Target, a GyrI-like small molecule binding domain-containing protein from unclassified Euryarchaeota (possibly one domain of it): MVVVIWKADFDGDEKQLARVNELFEESAKAVGAKVDGPYYPQDASLMYLMWTKAYEDMNRSGRIFLQKATKEKLPITPLRYEIAVTPKEFWGK

Starting nanobody: QVQLQESGGGLVQAGGSLRLSCAASGSISSDTSVTWYRQAPGKQREWVATMLYNGMAFYASSVEGRFTLSRDNAKNTVYLQMNSLKPEDTAVYYCNLYERKKNYWGQGTQVTVSS

Predicted structure:
């Protein structure tokens, strides 16, 4: 289990934000990931939480999102992924 | 103020390799991401690859496995290694740097892949 924290800047209107939310959910669904958000942190415009089974699923989800958001010219800029693993995966127990 | 200089483009035969460079002339904070785009004549600009400031990279499906991003922070330079080039990779490649809510663009470098 990989826990991903997505943070991005957004500079658009409510309609474009709704589309960004749809794309994030679509991109997670495409790889069987669960998603929660959006959240509004202090250090970015948007934050989403995503749970994936493997690192490769997170990477595929990010690729799908970036390709679609770019094609649709959405005013969103991904800033970072932060990755956490469960205690079991971290310690190997 | 950051200025970007792309280099490394040129003419290459299909199956060949090129390494593009995107060098920044000013200081880059740790909170920067770098994106490569490409645009062929008459086509919409296409996302190629993004490296986030923590080093995590994402690639378009059309280039994954063939293109690799890397970063040399000491030189303020990001590289795009392009292997197994195909004629459909022919385009002007643009480097974009995003830092503190500002976008910085290079002038573009031409990549031409002959069959």
């Amino acid at each position: 289990m990989v826990v991903v924290i997505w943070k991005a800047d957004f500079d658009g209107d409510e309609k474009q934000l709704a589309r960004v939310n749809e794309l994030f959910e679509e991109s997670a669904k495409a790889v069987g990931a669960k998603v929660d958000g959006p959240y509004y942190p202090q250090d970015a415009s948007l934050m989403y939480l995503m749970w994936t089974k493997a690192y490769e699923d997170m990477n595929r989800s990010g690729r799908i999102f970036l390709q679609k958001a770019t094609k649709e010219k959405l005013p969103i800029t991904p800033l970072r992924y932060e990755i956490a693993v469960t205690p079991k995966e971290f310690w190997g127990k | 103020q950051v200025q970007l200089q792309e280099s490394g483009g040129g003419l290459v035969q299909a199956g060949g390799s090129l390494r593009l460079s995107c060098a920044a002339s000013g200081s880059i904070s740790s909170d920067t991401s770098v994106t490569w785009y490409r645009q062929a004549p008459g086509k919409q600009r296409e996302w190629v690859a993004t490296m986030l400031y923590n080093g995590m990279a994402f690639y378009a499906s059309s280039v994954e496995g063939r293109f690799t991003l890397s970063r040399d922070n000491a030189k303020n330079t990001v590289y795009l290694q392009m292997n197994s080039l195909k004629p459909e990779d022919t385009a002007v490649y643009y480097c974009n740097l995003y830092e503190r809510k500002k976008n910085y663009w290079g002038q573009g470098t031409q990549v031409t892949v002959s069959s």

The site combined a helical face of the target, from Tyr55 to Lys71, with strand residues including Asp9 and Thr77 to Tyr81. The nanobody's framework lay against the helix, CDR2 spanned helix and strand, and CDR3 reached Asp9. Numbering is sequential along each chain, rather than by an antibody scheme.

All structures and outcomes here are computed predictions, untested at the bench. Each mutant was compared with its parent, the best design up to that point.

## Mutant 1: position 54

The first change was Asn54 to Phe in CDR2, where the asparagine hydrogen-bonded to the backbone of target Tyr81. It was predicted to weaken binding. The mutant could not be placed reliably, perhaps because a bulky ring with no polar group suited this backbone edge poorly.

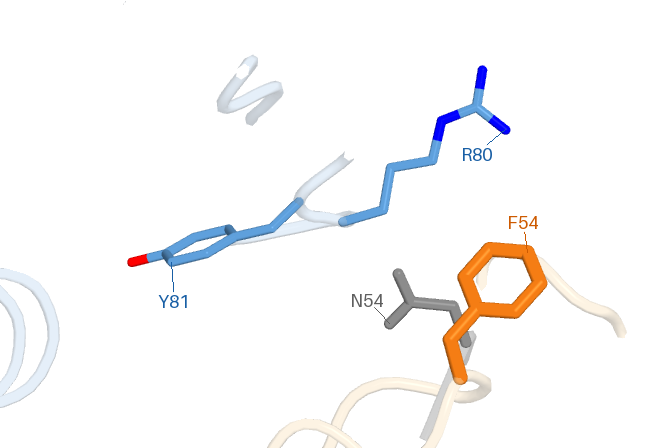
Asn54 to Phe near target Arg80 and Tyr81, with the old side chain gray, the new one orange and the target blue. Each close-up shows one of several predicted models, with close polar atoms joined by dashes; the discussion ignores those that don't recur across predictions.

## Mutant 2: positions 56 and 98

Met56 to Leu in CDR2 came with Tyr98 to Val in CDR3. The methionine lay against target Met58 and Tyr81, while the tyrosine hydrogen-bonded to target Asp9 and rested on Thr77 and Leu79. This mutant was a poorer predicted binder, and its position was uncertain. Valine lacks tyrosine's reach and hydroxyl, though the branched leucine may also have fitted badly.

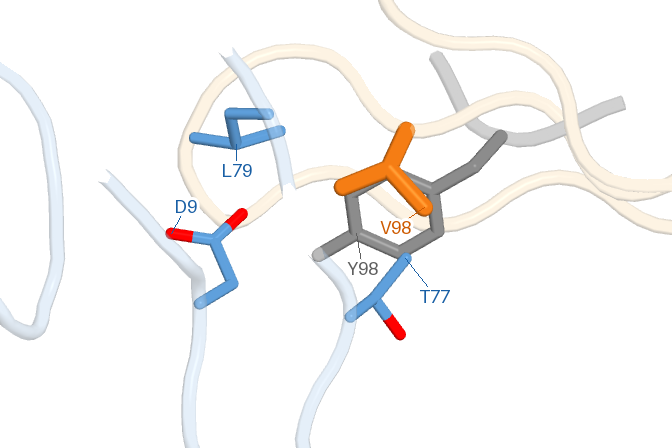
Tyr98 to Val beside target Asp9, Thr77 and Leu79.

## Mutant 3: positions 54 and 101

Asn54 to Pro replaced the partner of the target's Tyr81 backbone, and Lys101 to Gly removed a CDR3 side chain that grazed target Asp9. The pair was expected to hurt greatly. No dependable complex emerged. Proline cannot donate a hydrogen bond and glycine loosens a loop, so either could have contributed.

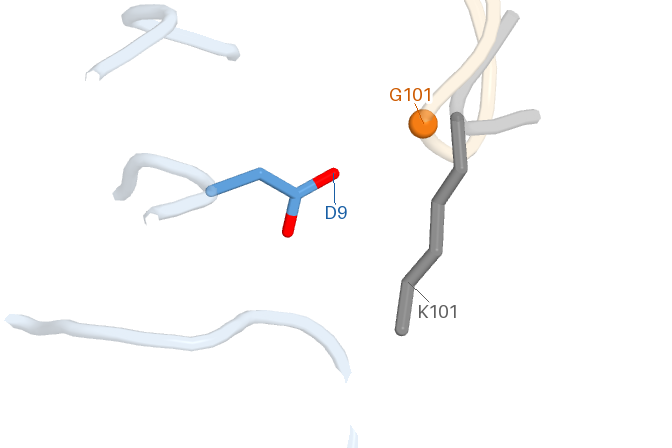
Lys101 to Gly near target Asp9, overlaid on the parent's pose.

## Mutant 4: positions 53 and 103

Tyr53 to Pro altered a CDR2 residue lying against target Arg80, and Asn103 to Gln a CDR3 residue with no lasting target contact. The mutant was superior by the score and became the parent. Pro53 only brushed target Leu79, and Gln103 remained unengaged. The contacts did not explain the gain, although proline may have steadied the CDR2 turn.

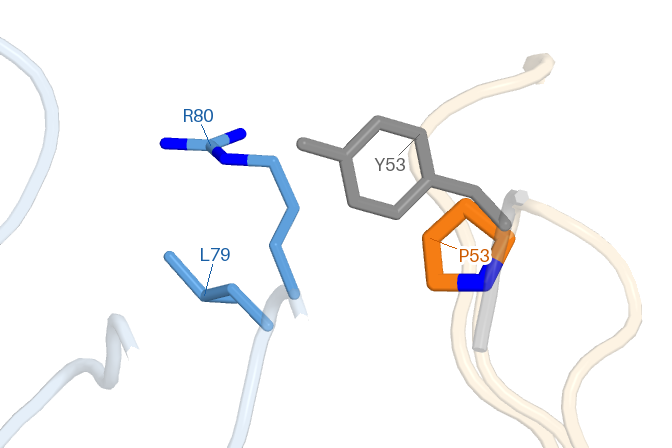
Tyr53 to Pro beside target Leu79 and Arg80.

## Mutant 5: positions 98 and 101

Tyr98 to Phe was combined with Lys101 to His. In this parent both old residues touched target Asp9, the tyrosine through a hydrogen bond, and the tyrosine also met Thr77. Predicted binding weakened sharply, and the placement became unreliable. Losing both a hydroxyl and a full positive charge probably left the aspartate poorly partnered.

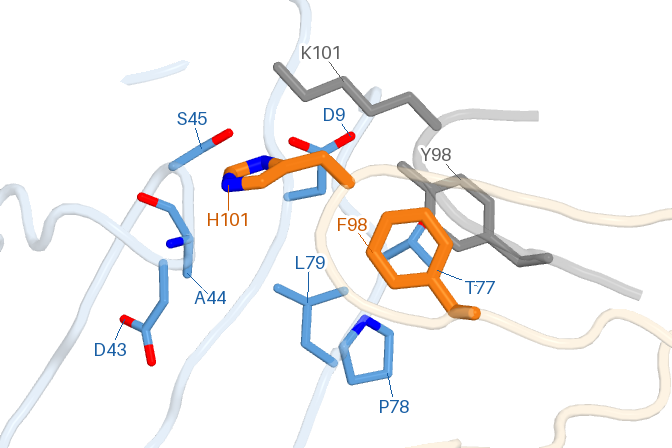
Tyr98 to Phe and Lys101 to His near target Asp9, Thr77 and Leu79.

## Mutant 6: positions 32 and 57

Thr32 to Ser changed a CDR1 residue without a steady contact. Ala57 to Thr changed a CDR2 residue whose backbone hydrogen-bonded to target Asn59. Together they were expected to help, and both were carried forward. Thr57 kept the backbone bond and Ser32 gained no partner, so the benefit had no evident source at the interface.

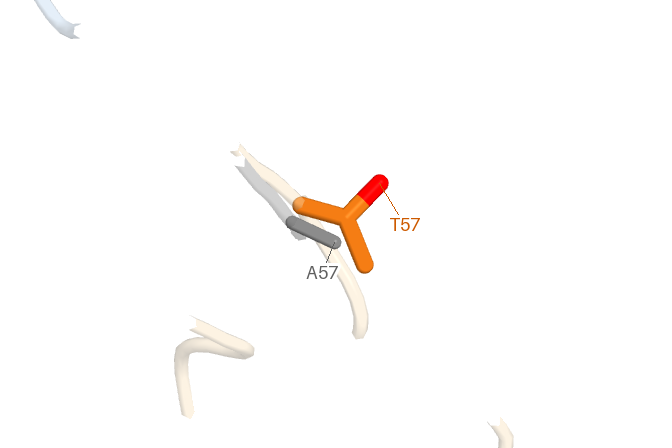
Ala57 to Thr, with no target residue close enough to draw.

## Mutant 7: positions 33 and 58

Ser33 to Pro in CDR1 accompanied Phe58 to Met in CDR2. The serine skimmed target Thr77 and Pro78, whereas the phenylalanine nestled among target Met58, Asn59, Gly62, Leu66 and Tyr81. The result was a much poorer predicted binder with no well-defined docking. A flexible methionine may have filled the space over Gly62 less well than a flat ring, or proline may have distorted CDR1.

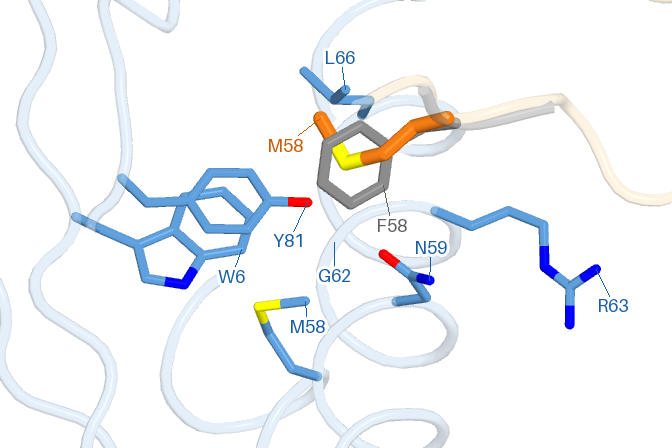
Phe58 to Met among target Met58, Asn59, Gly62, Leu66 and Tyr81.

## Mutant 8: positions 59 and 98

The changes were Tyr59 to Ile, at a CDR2 position in slight contact with target Arg63, and Tyr98 to Arg, at the position meeting target Asp9, Thr77 and Leu79. By the score, this mutant was far inferior.

Arg98 formed salt bridges with target Asp9 and Asp11 and a hydrogen bond to Thr77, but lost Leu79. Ile59 still grazed Arg63, and contacts appeared elsewhere, including one from binder Ser33 to the backbone of target Pro78. The added polar contacts may not have repaid the loss of either aromatic ring.

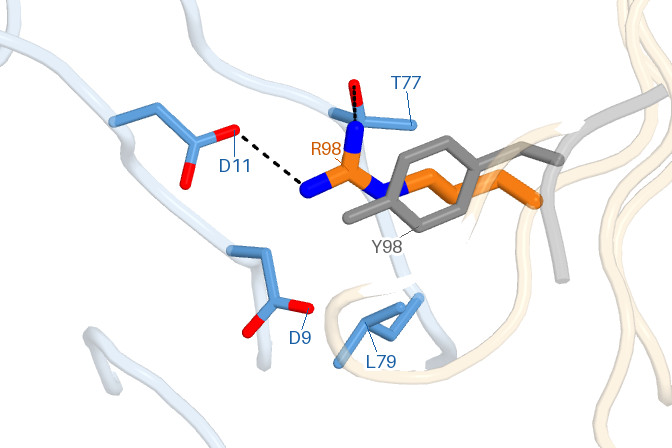
Tyr98 to Arg near target Asp9, Asp11, Thr77 and Leu79.

## Mutant 9: position 99

Glu99 to Gln neutralized a CDR3 residue that had no persistent contact with the target. This single change was predicted to strengthen binding greatly, and the mutant became the parent. Gln99 made no steady contact either, but binder Gln103 now hydrogen-bonded to target Thr77. Removing the negative charge may have eased repulsion from target Asp9 or let the loop settle differently.

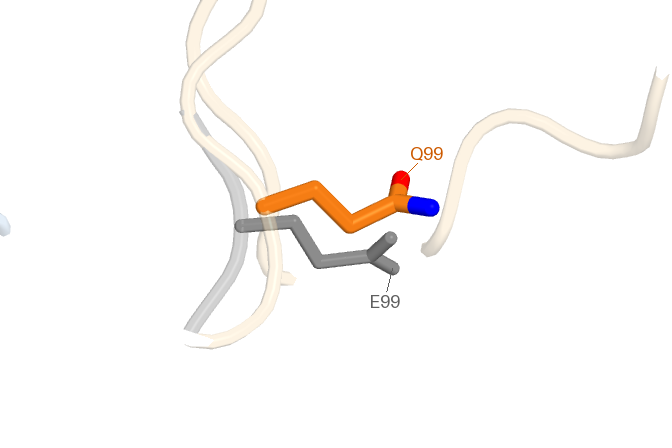
Glu99 to Gln, with no target residue near enough to show.

## Mutant 10: position 58

Phe58 to Ile replaced the ring seated between the target's helix and Tyr81. On its own, it was expected to hurt badly. The model no longer settled on a trustworthy complex. Since isoleucine is also hydrophobic, the site probably depended on the ring's size and flat shape.

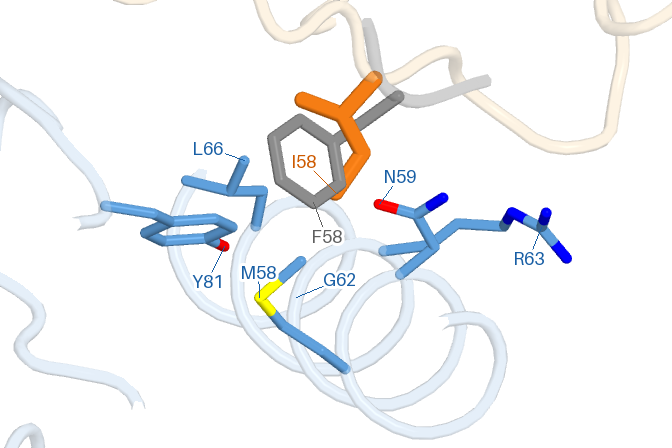
Phe58 to Ile facing target Asn59, Gly62, Leu66 and Tyr81.

## Mutant 11: positions 59 and 98

Tyr59 to Leu altered the light contact with target Arg63, while Tyr98 to Phe removed the hydroxyl bonded to target Asp9. The mutant scored as far inferior, and its contacts could not be assigned with confidence. The missing hydroxyl was a plausible cause, but Tyr59 might also have supported the nanobody's own fold.

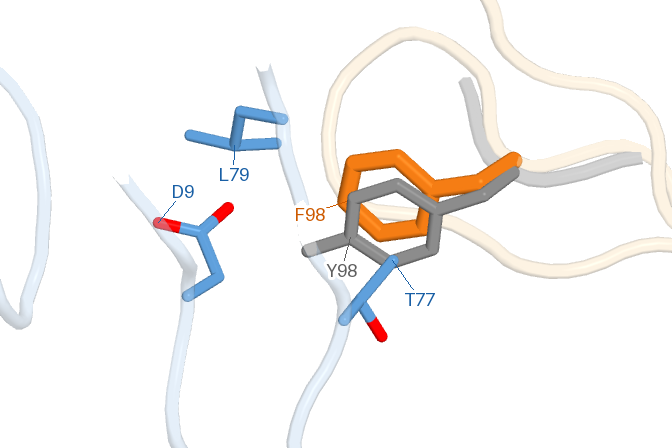
Tyr98 to Phe near target Asp9, Thr77 and Leu79, superimposed on the parent's pose.

## Mutant 12: positions 52 and 58

Leu52 to Arg was paired with Phe58 to Gln. The CDR2 leucine lay along target Leu79, Arg80 and Tyr81, and the phenylalanine met Tyr81 and the helix. A large loss of binding was predicted, with no reliable arrangement of the chains. Both changes put polar groups into hydrophobic packing, and the new arginine may also have been repelled by Arg80.

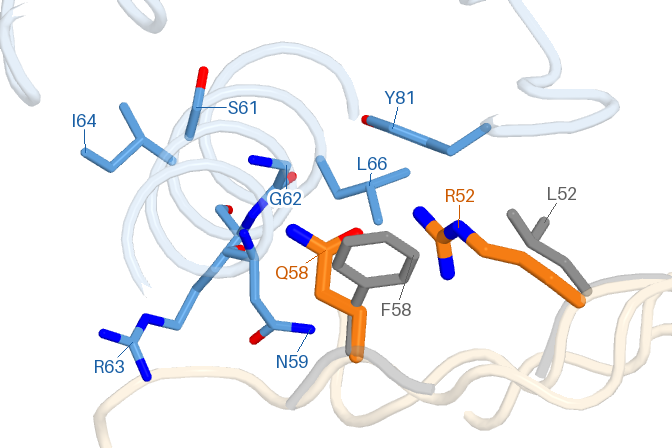
Phe58 to Gln and Leu52 to Arg near target Gly62, Leu66 and Tyr81, overlaid on the parent's pose.

## Mutant 13: positions 57 and 98

Thr57 to Val and Tyr98 to Phe each removed a hydroxyl. The threonine bonded to target Asn59 through its backbone, and the tyrosine to target Asp9 through its side chain. This was a far poorer predicted binder, of uncertain orientation. Every mutant carrying Phe98 had fared badly, which pointed toward the Asp9 bond, although that change was never made alone.

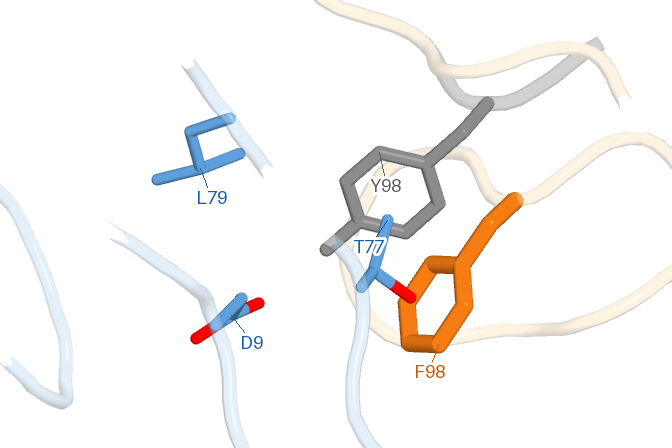
Tyr98 to Phe beside target Asp9, Thr77 and Leu79.

## Mutant 14: positions 52 and 98

Leu52 to Tyr enlarged the residue lying along target Leu79 to Tyr81, and Tyr98 to Lys replaced the ring reaching target Asp9. The combination was expected to hurt substantially.

Tyr52 kept the strand contacts, added target Pro78 and hydrogen-bonded to Trp6. Lys98 and binder Arg100 both formed salt bridges with Asp9, and binder Ser33 and Asn54 bonded to the target's backbone. These gains did not account for the outcome. Like Arg98, however, Lys98 lost target Leu79, suggesting that charge could not replace the ring's packing.

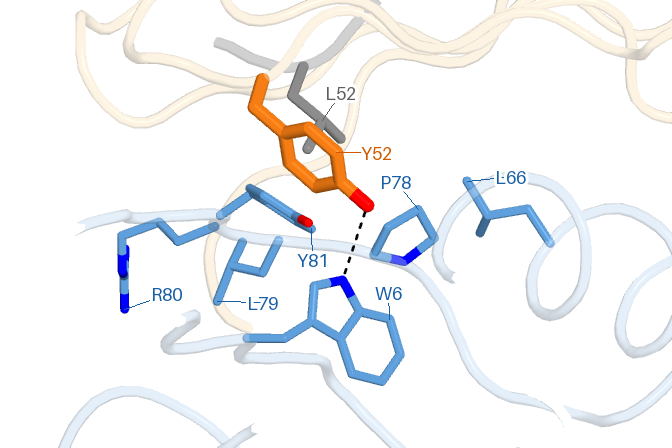
Leu52 to Tyr near target Trp6 and Pro78 to Tyr81.

## Mutant 15: position 57

Thr57 to Ile changed the residue whose backbone bonded to target Asn59. It proved inferior by the score. Ile57 lost the bond and only skimmed Asn59, so the larger side chain may have shifted the backbone out of alignment.

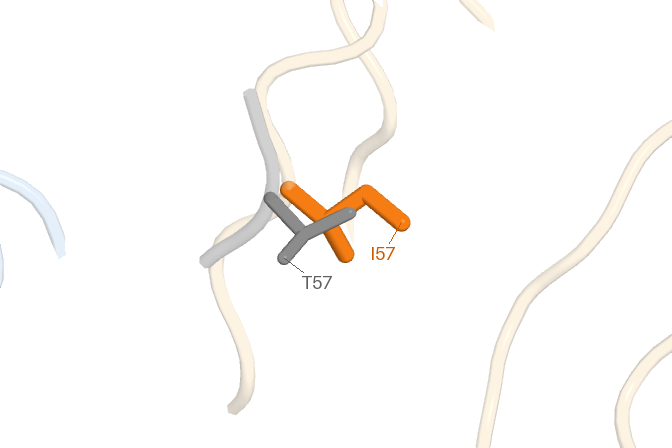
Thr57 to Ile, with no target residue within drawing distance.

## Mutant 16: positions 52 and 56

Leu52 to Pro and Met56 to Leu changed two residues that touched target Tyr81, the first also meeting Leu79 and Arg80, the second Met58. They were predicted to weaken binding severely, and no credible complex formed. Proline may have bent CDR2, while leucine may have lacked methionine's reach.

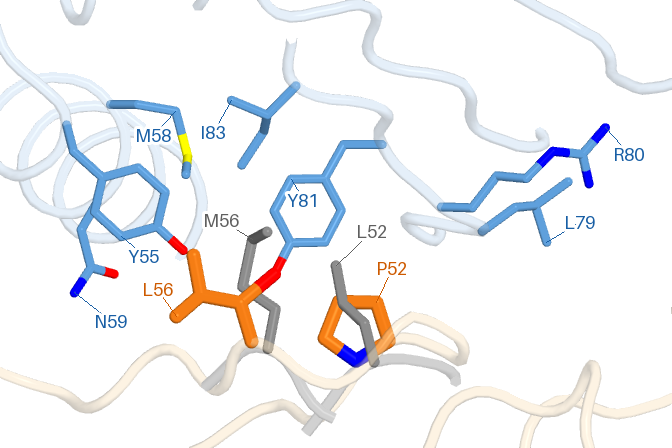
Met56 to Leu and Leu52 to Pro near target Met58, Leu79, Arg80 and Tyr81.

## Mutant 17: positions 33 and 58

Ser33 to Thr enlarged a residue at the fringe of target Thr77 and Pro78, and Phe58 to Trp enlarged the ring over target Gly62. The mutant was a markedly poorer predicted binder.

Thr33 rested on Thr77 and bonded to the Pro78 backbone. Trp58 reached target Trp6 and bonded to the backbone of target Asn59, but lost target Met58, and binder Thr57 lost its own bond to Asn59. The larger ring may have displaced CDR2, though a cost from Thr33 could not be excluded.

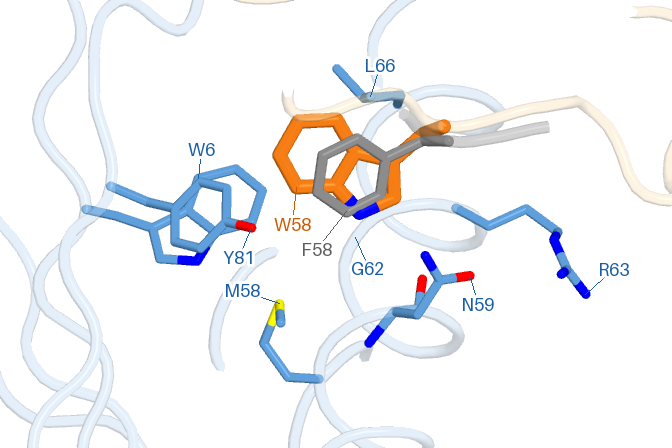
Phe58 to Trp among target Trp6, Asn59, Gly62, Leu66 and Tyr81.

## Mutant 18: positions 50 and 57

Thr50 to Asn altered a CDR2 residue just touching target Leu66, and Thr57 to Ser trimmed the residue backbone-bonded to target Asn59. The pair was expected to hurt considerably and left the docking uncertain. An amide may have suited Leu66 poorly, or losing both branched side chains may have loosened CDR2.

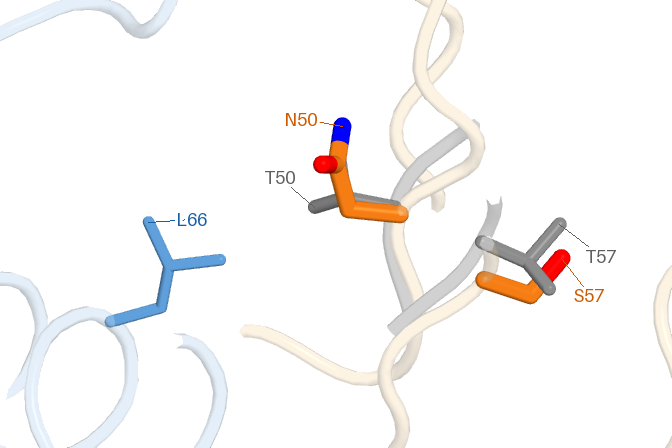
Thr50 to Asn and Thr57 to Ser, shown with target Leu66.

## What the target favored

The best design was mutant 9, which carried Thr32 to Ser, Tyr53 to Pro, Ala57 to Thr, Glu99 to Gln and Asn103 to Gln. It was a far better predicted binder than the start, with a confidently modelled interface.

Final nanobody: QVQLQESGGGLVQAGGSLRLSCAASGSISSDSSVTWYRQAPGKQREWVATMLPNGMTFYASSVEGRFTLSRDNAKNTVYLQMNSLKPEDTAVYYCNLYQRKKQYWGQGTQVTVSS

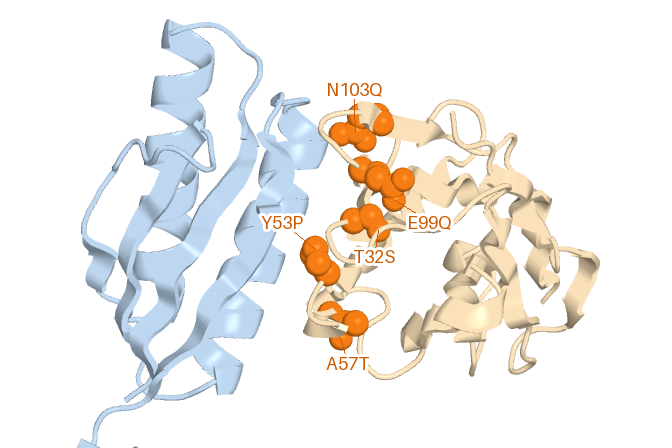
The final complex, with the target pale blue, the nanobody pale orange and the changed side chains as orange spheres.

The predictions favored a hydrophobic CDR2 core around target Tyr81: Leu52 along the strand, Met56 against target Met58, and Phe58 over target Gly62 and Leu66. Position 57 was best served by threonine, with its backbone bonded to target Asn59. In CDR3, Tyr98 offered both a hydroxyl for target Asp9 and a ring for Thr77 and Leu79, while neutral Gln99 accompanied a bond from Gln103 to Thr77. Of these preferences, only Phe58, Thr57 and Gln99 were supported by single changes.

The framework contacts were never varied. Binder Tyr37 and Trp47 covered the helix around target Thr70, Glu64 paired with target Arg63, and Gln44 bonded to the backbone of target Lys71.

The predictions argued against isoleucine at binder position 57 or 58 and a negative charge at 99. Less directly, they disfavored any replacement tried for Leu52, Asn54, Met56, Phe58 or Tyr98, even when it added salt bridges or hydrogen bonds. They favored keeping those side chains and adjusting their neighbors.